Nanobody variants against a Rhodospirillales anti-sigma factor antagonist

The surface that the starting nanobody covered on this target, an anti-sigma factor antagonist from Rhodospirillales, consisted of a strand near the N terminus and a neighbouring helix, with hydrophobic side chains between them and charged ones around the edges. All complexes were computer models, and every binding outcome was a prediction drawn from them, not a measurement.

Target sequence: MEKRGIQYRLADDGDHLTVALEGRLDFAAERQFQELLADLVVSRKRRVTFDLSGLSHIDSVGLGLLYIAREDLGKVNIALALLRPRETVLRMLELTETTKIFAITR

Starting nanobody sequence: QVQLQESGGGLVQAGGSLRLSCAGSGRTFNIREVAWFRQAPGKEREFVSSIKVISGSTVYRDSVKGRFTIARDNAANAVYLQMNSLKPEDTAVYYCAAGLYGEDELYWGQGTQVTVSS

Backbone model:
Amino acid sequence: MEKRGIQYRLADDGDHLTVALEGRLDFAAERQFQELLADLVVSRKRRVTFDLSGLSHIDSVGLGLLYIAREDLGKVNIALALLRPRETVLRMLELTETTKIFAITR
Amino acid sequence: QVQLQESGGGLVQAGGSLRLSCAGSGRTFNIREVAWFRQAPGKEREFVSSIKVISGSTVYRDSVKGRFTIARDNAANAVYLQMNSLKPEDTAVYYCAAGLYGEDELYWGQGTQVTVSS
């Protein structure tokens, strides 16, 4: 049972969906993330939060996936927020000025 | 080995109702879609219904539309299939299956027998 990429855990409060990301958001996660995003776009939620507290790593591909998610969800009026980025992930978001683009909660 | 557990099968008169449940345990992350399939003796396993976990979008085999309803119970981490107006041709072993993001293979339950008598 070998796998690469990330794990998703969901908390659905009706209008608000929280998606907890665990592991690494990099090229290996691309297929999983894009499939997830396609479902989020048609979810009819008002808000989606990516909980990054379990995310141990993000690179340029992973950042690109977050920007794609913001764009795609925005087209269907779903607000996207990021929650609790930690350690190296937080630093990457800060260094790339991604914290100025996304709504981020600690 | 079994990550999905079906329950709710049994014997029912034609026109009756049953509610099947599919409960997940063990590896329950990354589930994209849960589906019900059925297999009658001597026939191929066939799709019955599915529900996407995030969007709630549902699909039904034509022969069960209007009679069967699939729904997800988020509090119980379970999916159920409400089967109304049952007919003898609905007699089969019913299986739940889960599809995960990024994987092509399905995870199957062990099945539950549904028998509809005239």

Residues are numbered sequentially along each chain, without an antibody numbering scheme. Mutations were all in the binder, and each variant was compared with its parent, the best design up to that point.

The first variant combined F29→L in CDR1 with Y101→K in CDR3. F29 had rested against Q7 and R9 on the target's strand, while Y101 had lain along target helix residues Q32, E35, L36 and D39, hydrogen-bonding to D39. Predicted affinity decreased sharply. No reliable binding arrangement emerged, and this variant alone could not show which mutation was responsible.

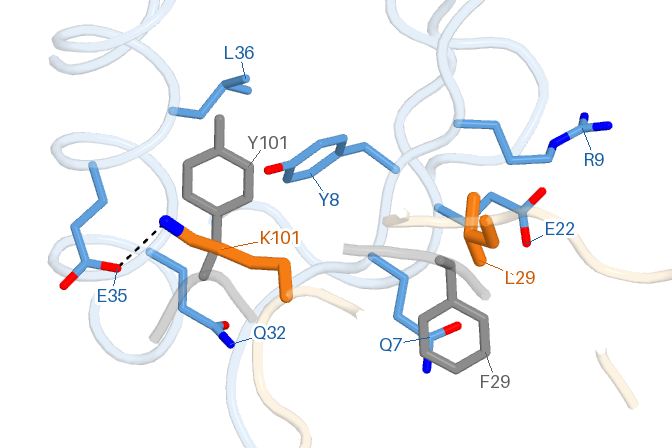
Y101→K and F29→L near target Q7, R9, E35 and L36, with old side chains in gray, new ones in orange and target residues in blue. Here and below, any dashes link polar atoms that lie close in one sampled model; a bond that most other predictions lack is treated as absent in the text.

G102→F replaced a CDR3 glycine whose backbone had hydrogen-bonded to target R31 and E35. The result was a large predicted loss. The binder could not be placed with confidence, perhaps because this parent held the loop too close to the helix to accommodate a ring.

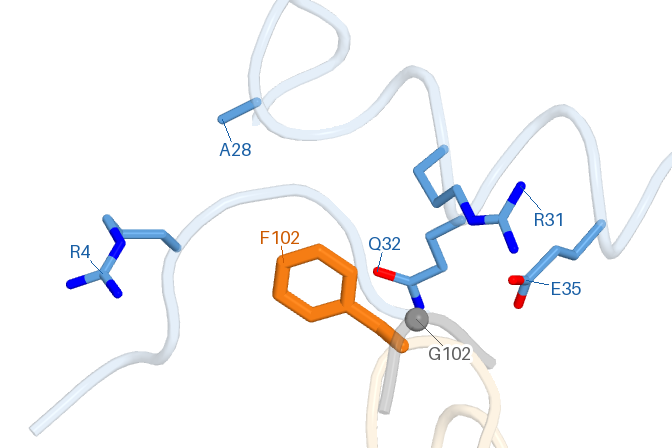
G102→F with target R31, Q32 and E35.

F29→L was then made alone, changing the residue that lay against target Q7 and R9. Predicted affinity was essentially unchanged. Leucine reached the same residues, although binder N30 lost its hydrogen bond to the backbone of target I6. An aromatic ring seemed unnecessary here, which pointed to Y101→K as the likely cause of the first variant's loss.

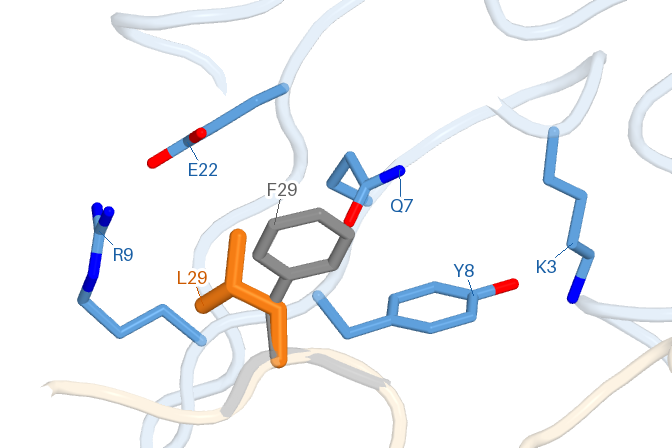
F29→L beside target Q7, Y8 and R9.

In CDR2, V53→I enlarged a side chain that had only grazed target L10. The prediction stayed level. Isoleucine made equally marginal contact, so the extra carbon apparently found little to bury.

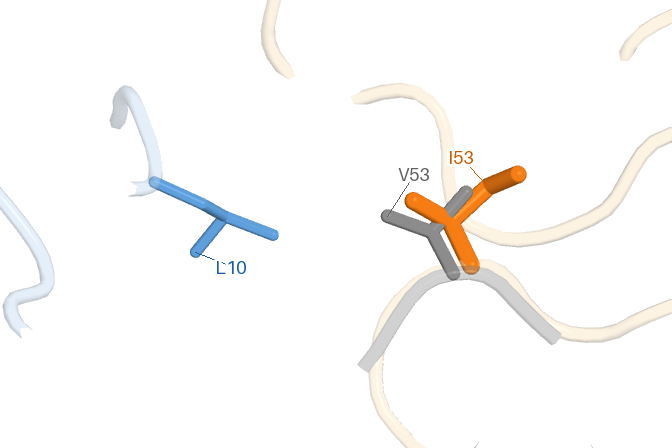
V53→I near target L10.

R32→Y exchanged the CDR1 arginine that had formed a salt bridge with target E35. Predicted affinity decreased. The tyrosine merely brushed target D39, and binder I54 traded its contact with target L36 for one with S43. A neutral ring probably could not compensate for the charge pair on this acidic stretch of helix.

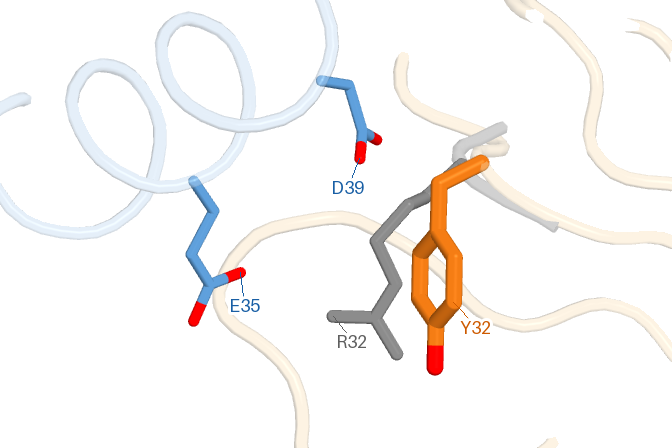
R32→Y with target E35 and D39.

Y101→R put a positive charge in place of the ring that covered target Q32, E35, L36 and D39. A large predicted loss followed, with no dependable model of the complex. Although the nearby acids might have seemed good partners for arginine, the site appeared to need tyrosine's combination of a flat surface over L36 and a hydroxyl for D39.

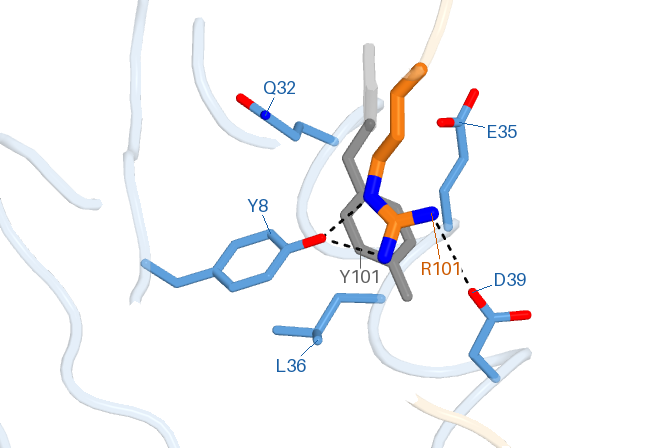
Y101→R among target Y8, Q32, E35, L36 and D39.

N30→Y and I54→Q were tested together. In CDR1, N30 had touched target Q7 and hydrogen-bonded to the backbone of I6 and Y8. In CDR2, I54 had nestled against target L10, L36, D39 and L40. Predicted affinity fell steeply, and the binder's position became uncertain. A bulky ring at the strand edge or a polar amide among leucines could each have been costly, but their effects were not separated.

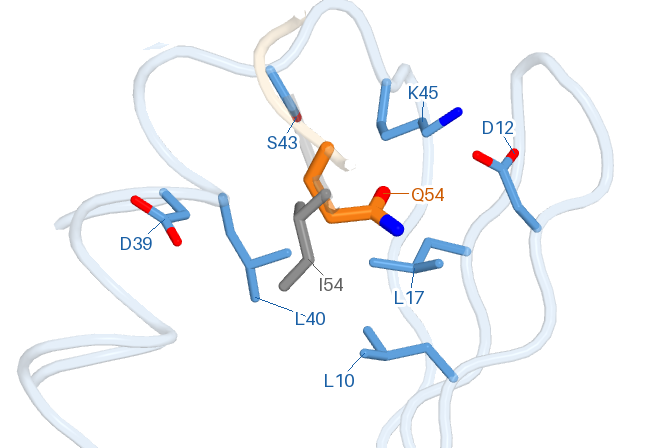
I54→Q with target L10, L17, D39 and L40.

Another variant paired G102→D with E103→G in CDR3. The G102 backbone had bonded to target R31 and E35, whereas E103 had scarcely reached R31. This gave a predicted loss. The aspartate lay against target Q32, the new glycine made no lasting contact, and binder D104 lost its salt bridge with R31. Binder R72 gained one with target D12. An acid close to target E35 or a more flexible loop may have been at fault.

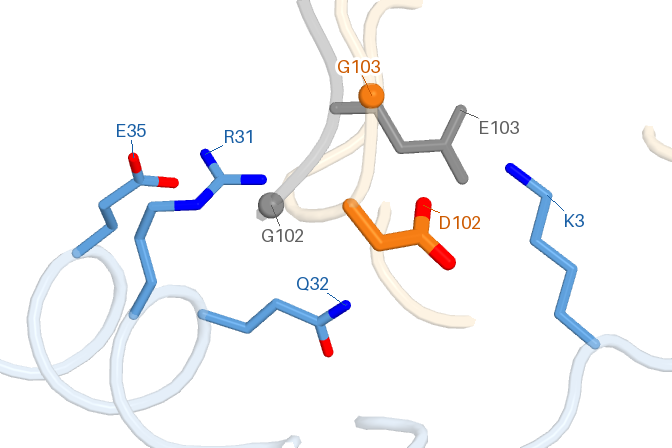
G102→D and E103→G near target R31, Q32 and E35.

F29→I substituted a branched side chain for the ring lying on target Q7 and R9. No appreciable change in affinity was predicted. Isoleucine kept those contacts and added target Y8, while binder N30 again lost its bond to the I6 backbone. The position seemed tolerant of different hydrophobic shapes.

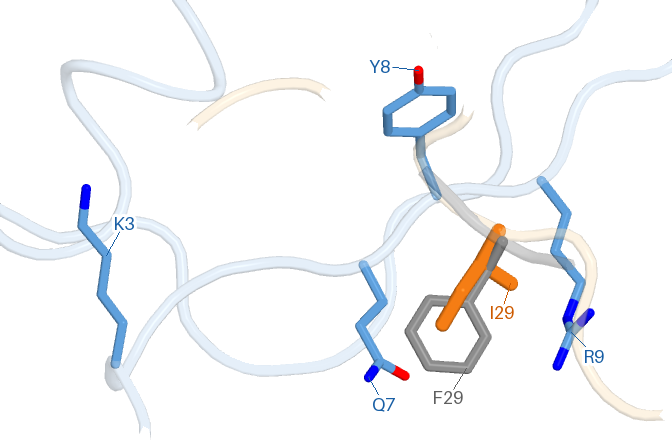
F29→I beside target Q7, Y8 and R9.

S55→T added a methyl group to the CDR2 serine that sat against target V42. Predicted affinity held steady. Threonine also rested on V42, suggesting that either small side chain served at this end of the helix.

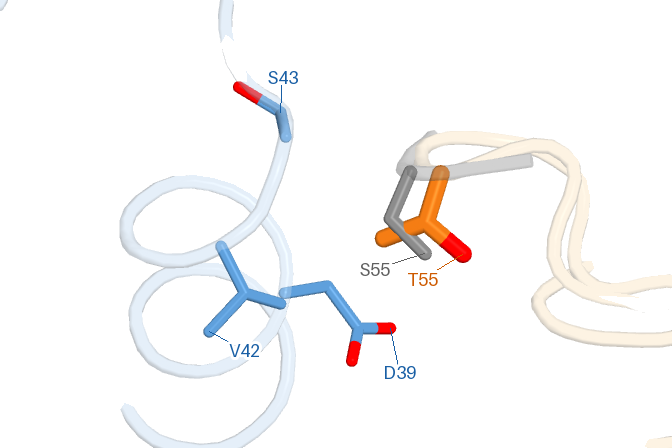
S55→T with target D39, V42 and S43.

G102→S placed a small polar side chain where the glycine backbone had bonded to target R31 and E35. The outcome was a decrease in predicted affinity. Serine touched target Q32 and hydrogen-bonded to its backbone and to E35, but the salt bridge between binder D104 and target R31 disappeared, as it had in the aspartate variant. New hydrogen bonds at an exposed site, where water competes, may not have repaid the disturbance to the loop.

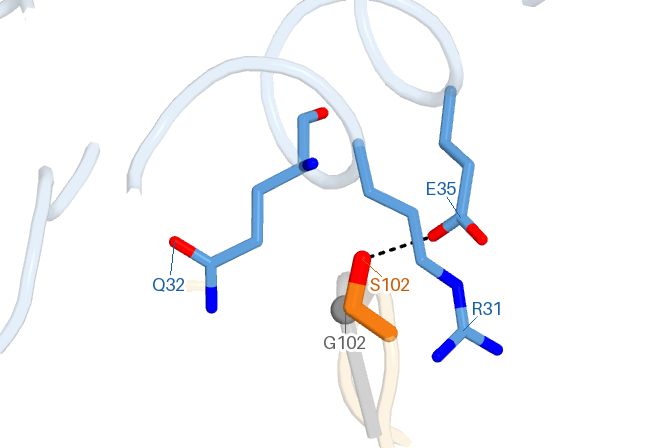
G102→S with target R31, Q32 and E35.

I31→A shortened a CDR1 residue that had made no consistent contact with the target. Predicted affinity increased, and this variant became the parent. The backbone of A31 hydrogen-bonded to target Y8. Binder N30 now lay against Y8, though it gave up some of its backbone hydrogen bonding to the strand, and binder F29 left target Q7. Further away, binder R72 formed a salt bridge with target D12, which binder N74 also touched. Removing bulk probably let CDR1 settle differently along the strand.

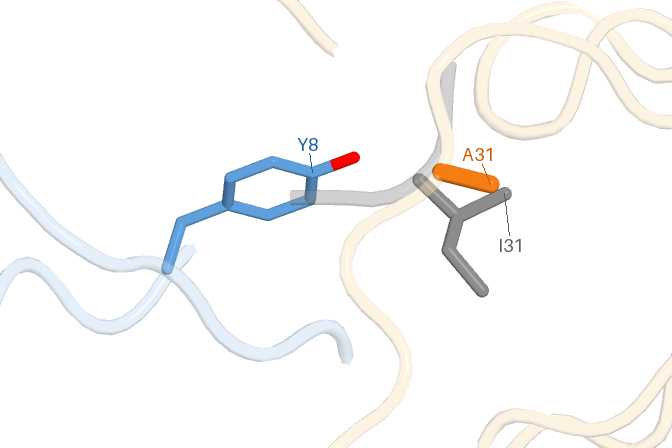
I31→A next to target Y8.

Y101→E was made in this parent, where the tyrosine touched target Y8 as well as Q32, E35, L36 and D39. Predicted affinity dropped heavily, and no convincing complex was obtained. Glutamate removed the ring and would have brought a negative charge close to target E35 and D39. With lysine and arginine also faring badly, loss of the tyrosine was the likeliest common cause.

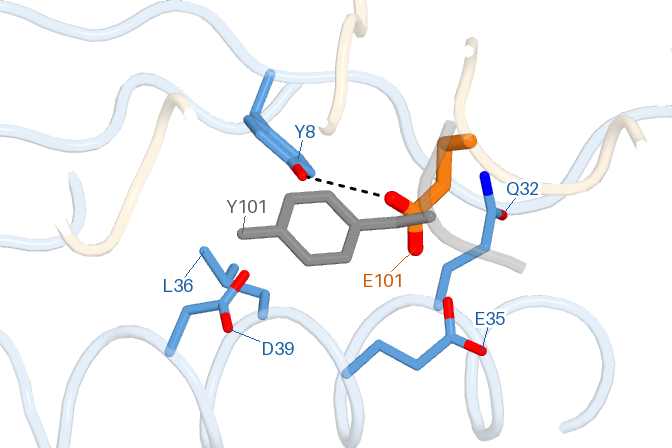
Y101→E among target Y8, Q32, E35, L36 and D39.

N30→S trimmed the asparagine that lay against target Y8 and hydrogen-bonded to it through its backbone. The variant was predicted to bind about as well as the parent, which was retained. Serine only skimmed target Y8, R9 and L10, and binder A31 lost its bond to Y8. These contact changes did not explain why the cost was negligible.

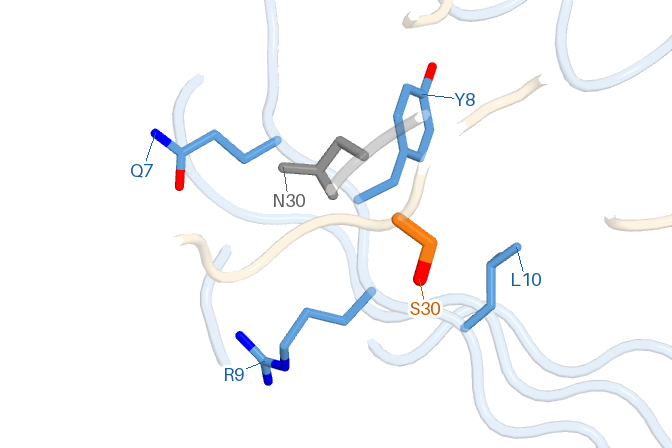
N30→S along target Q7, Y8, R9 and L10.

N30→S was next combined with G102→F. In the parent, N30 engaged target Y8, and the G102 backbone bonded to target E35. The pair produced a predicted gain and was carried forward. The binder shifted on the target, and F102 settled among target I6, Y8, A29, Q32 and F33, with a backbone hydrogen bond to Q32. S30 lay against target Y8 and L10, hydrogen-bonding to both. Binder K52 gained a salt bridge with target D39, and the Y101 backbone bonded to target Y8. The A31 bond to Y8 was lost, as were the contacts of binder N74 with D12 and Y101 with Q32.

Burial of the phenylalanine between strand and helix was a plausible source of the gain. Yet G102→F had brought a large predicted loss in the starting design, and N30→S alone had been neutral. The smaller residues at binder positions 30 and 31 may have permitted the shift that gave the ring access to this hydrophobic pocket.

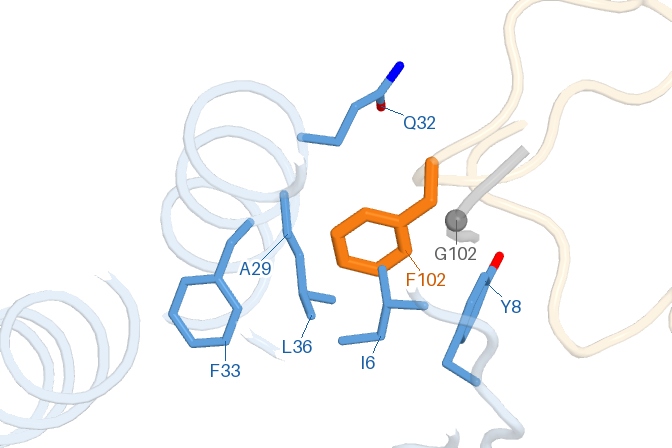
G102→F with target I6, Y8, A29, Q32 and F33, the earlier binder superimposed on the variant's pose.

A31→I and S55→T were introduced together, at an alanine in light contact with target Y8 and L10 and a serine resting on target V42. There was a large decrease in predicted affinity. I31 hardly reached L10, while T55 touched target D39 and V42. Binder S30 gained a bond to the Y8 backbone but lost its hold on L10, and binder F102 lost contact with target A29. Since S55→T had been neutral in the starting design, the restored bulk at position 31 was the stronger suspect, although it was not isolated here.

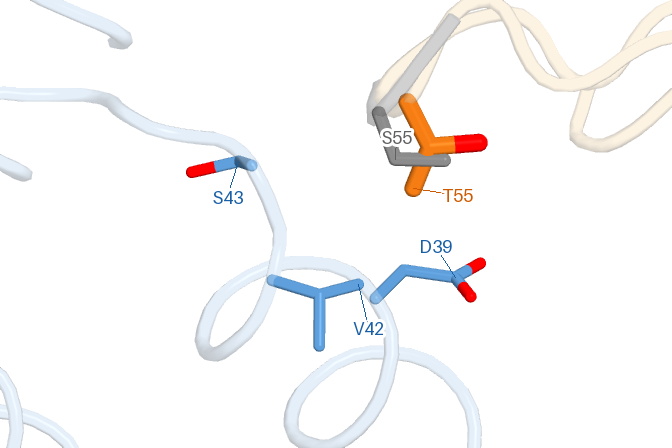
S55→T near target D39, V42 and S43.

R27→L changed a CDR1 arginine with no persistent target contact. Neither gain nor loss was predicted, and the mutation was not kept. Leucine also stayed clear of the target, consistent with a position outside the interface.

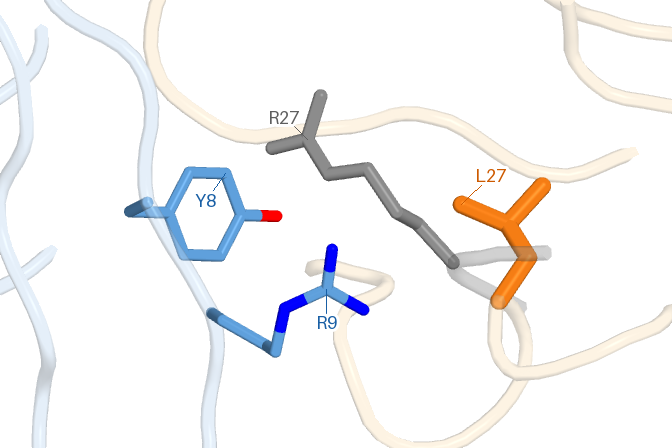
R27→L with target Y8 and R9.

L100→F altered a CDR3 leucine that had been only loosely in touch with target Y8 and Q32. A predicted gain made this variant the parent. The phenylalanine packed against Y8, probably because its broader, flat side chain could reach an aromatic surface that leucine had left largely uncovered.

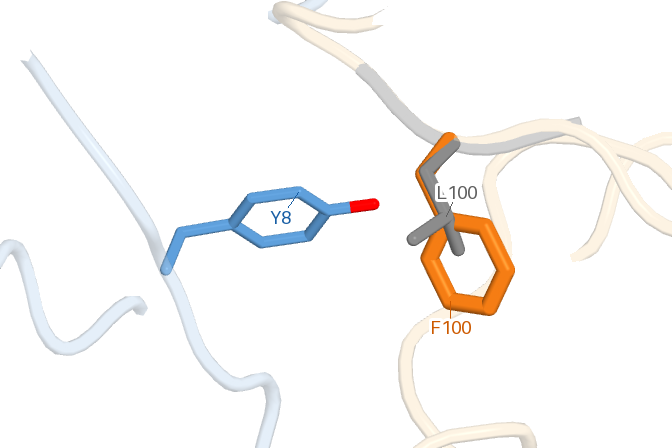
L100→F beside target Y8.

Y101→T was paired with F102→Y. Y101 had spanned target Y8, E35, L36 and D39, and F102 had occupied the pocket lined by target I6, Y8, A29, Q32 and F33. The predicted loss was large, and modelling gave no trustworthy placement. Threonine was probably too short to replace the tyrosine, and a hydroxyl at position 102 may have been hard to bury, but neither mutation was tested alone.

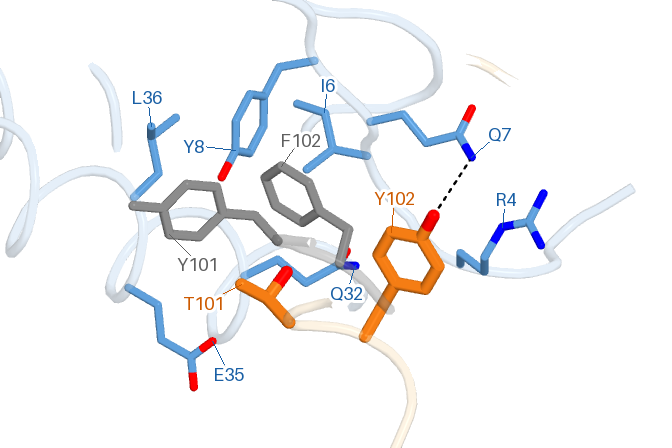
F102→Y and Y101→T with target I6, Y8, Q32, E35 and L36.

The best design overall carried N30→S, I31→A, L100→F and G102→F. Its predicted affinity was far higher than that of the starting nanobody, and its interface was modelled with confidence.

Final nanobody sequence: QVQLQESGGGLVQAGGSLRLSCAGSGRTFSAREVAWFRQAPGKEREFVSSIKVISGSTVYRDSVKGRFTIARDNAANAVYLQMNSLKPEDTAVYYCAAGFYFEDELYWGQGTQVTVSS

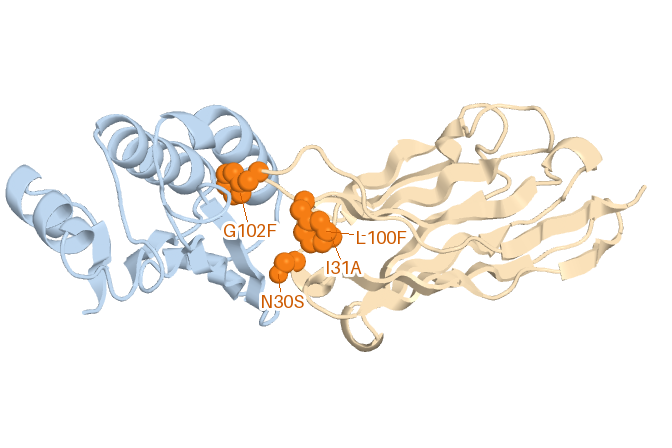
The whole final complex, with the target in pale blue, the binder in pale orange and the side chains that differ from the start as orange spheres.

For this target, the predictions favored a run of aromatic residues in the binder's CDR3: F100 against target Y8, Y101 bridging Y8 and the helix with a hydrogen bond to D39, and F102 in the pocket beside target I6 and F33. That pocket was reached only with small residues in CDR1, namely alanine at 31 and serine at 30, the latter hydrogen-bonding along the target strand. In CDR2, the favored design kept hydrophobic I54 against target L10, L17 and L40, a small residue at 55 against V42, and positively charged K52 paired with D39, although these were less directly tested.

The predictions argued against charged replacements for binder Y101, renewed bulk at 31 and, in the starting design, serine at 102 or tyrosine in place of the arginine paired with target E35. The substitutions tried at binder positions 27, 29 and 53 made little difference on their own. Overall, the models favored aromatic packing around target Y8, with a CDR1 compact enough to allow it.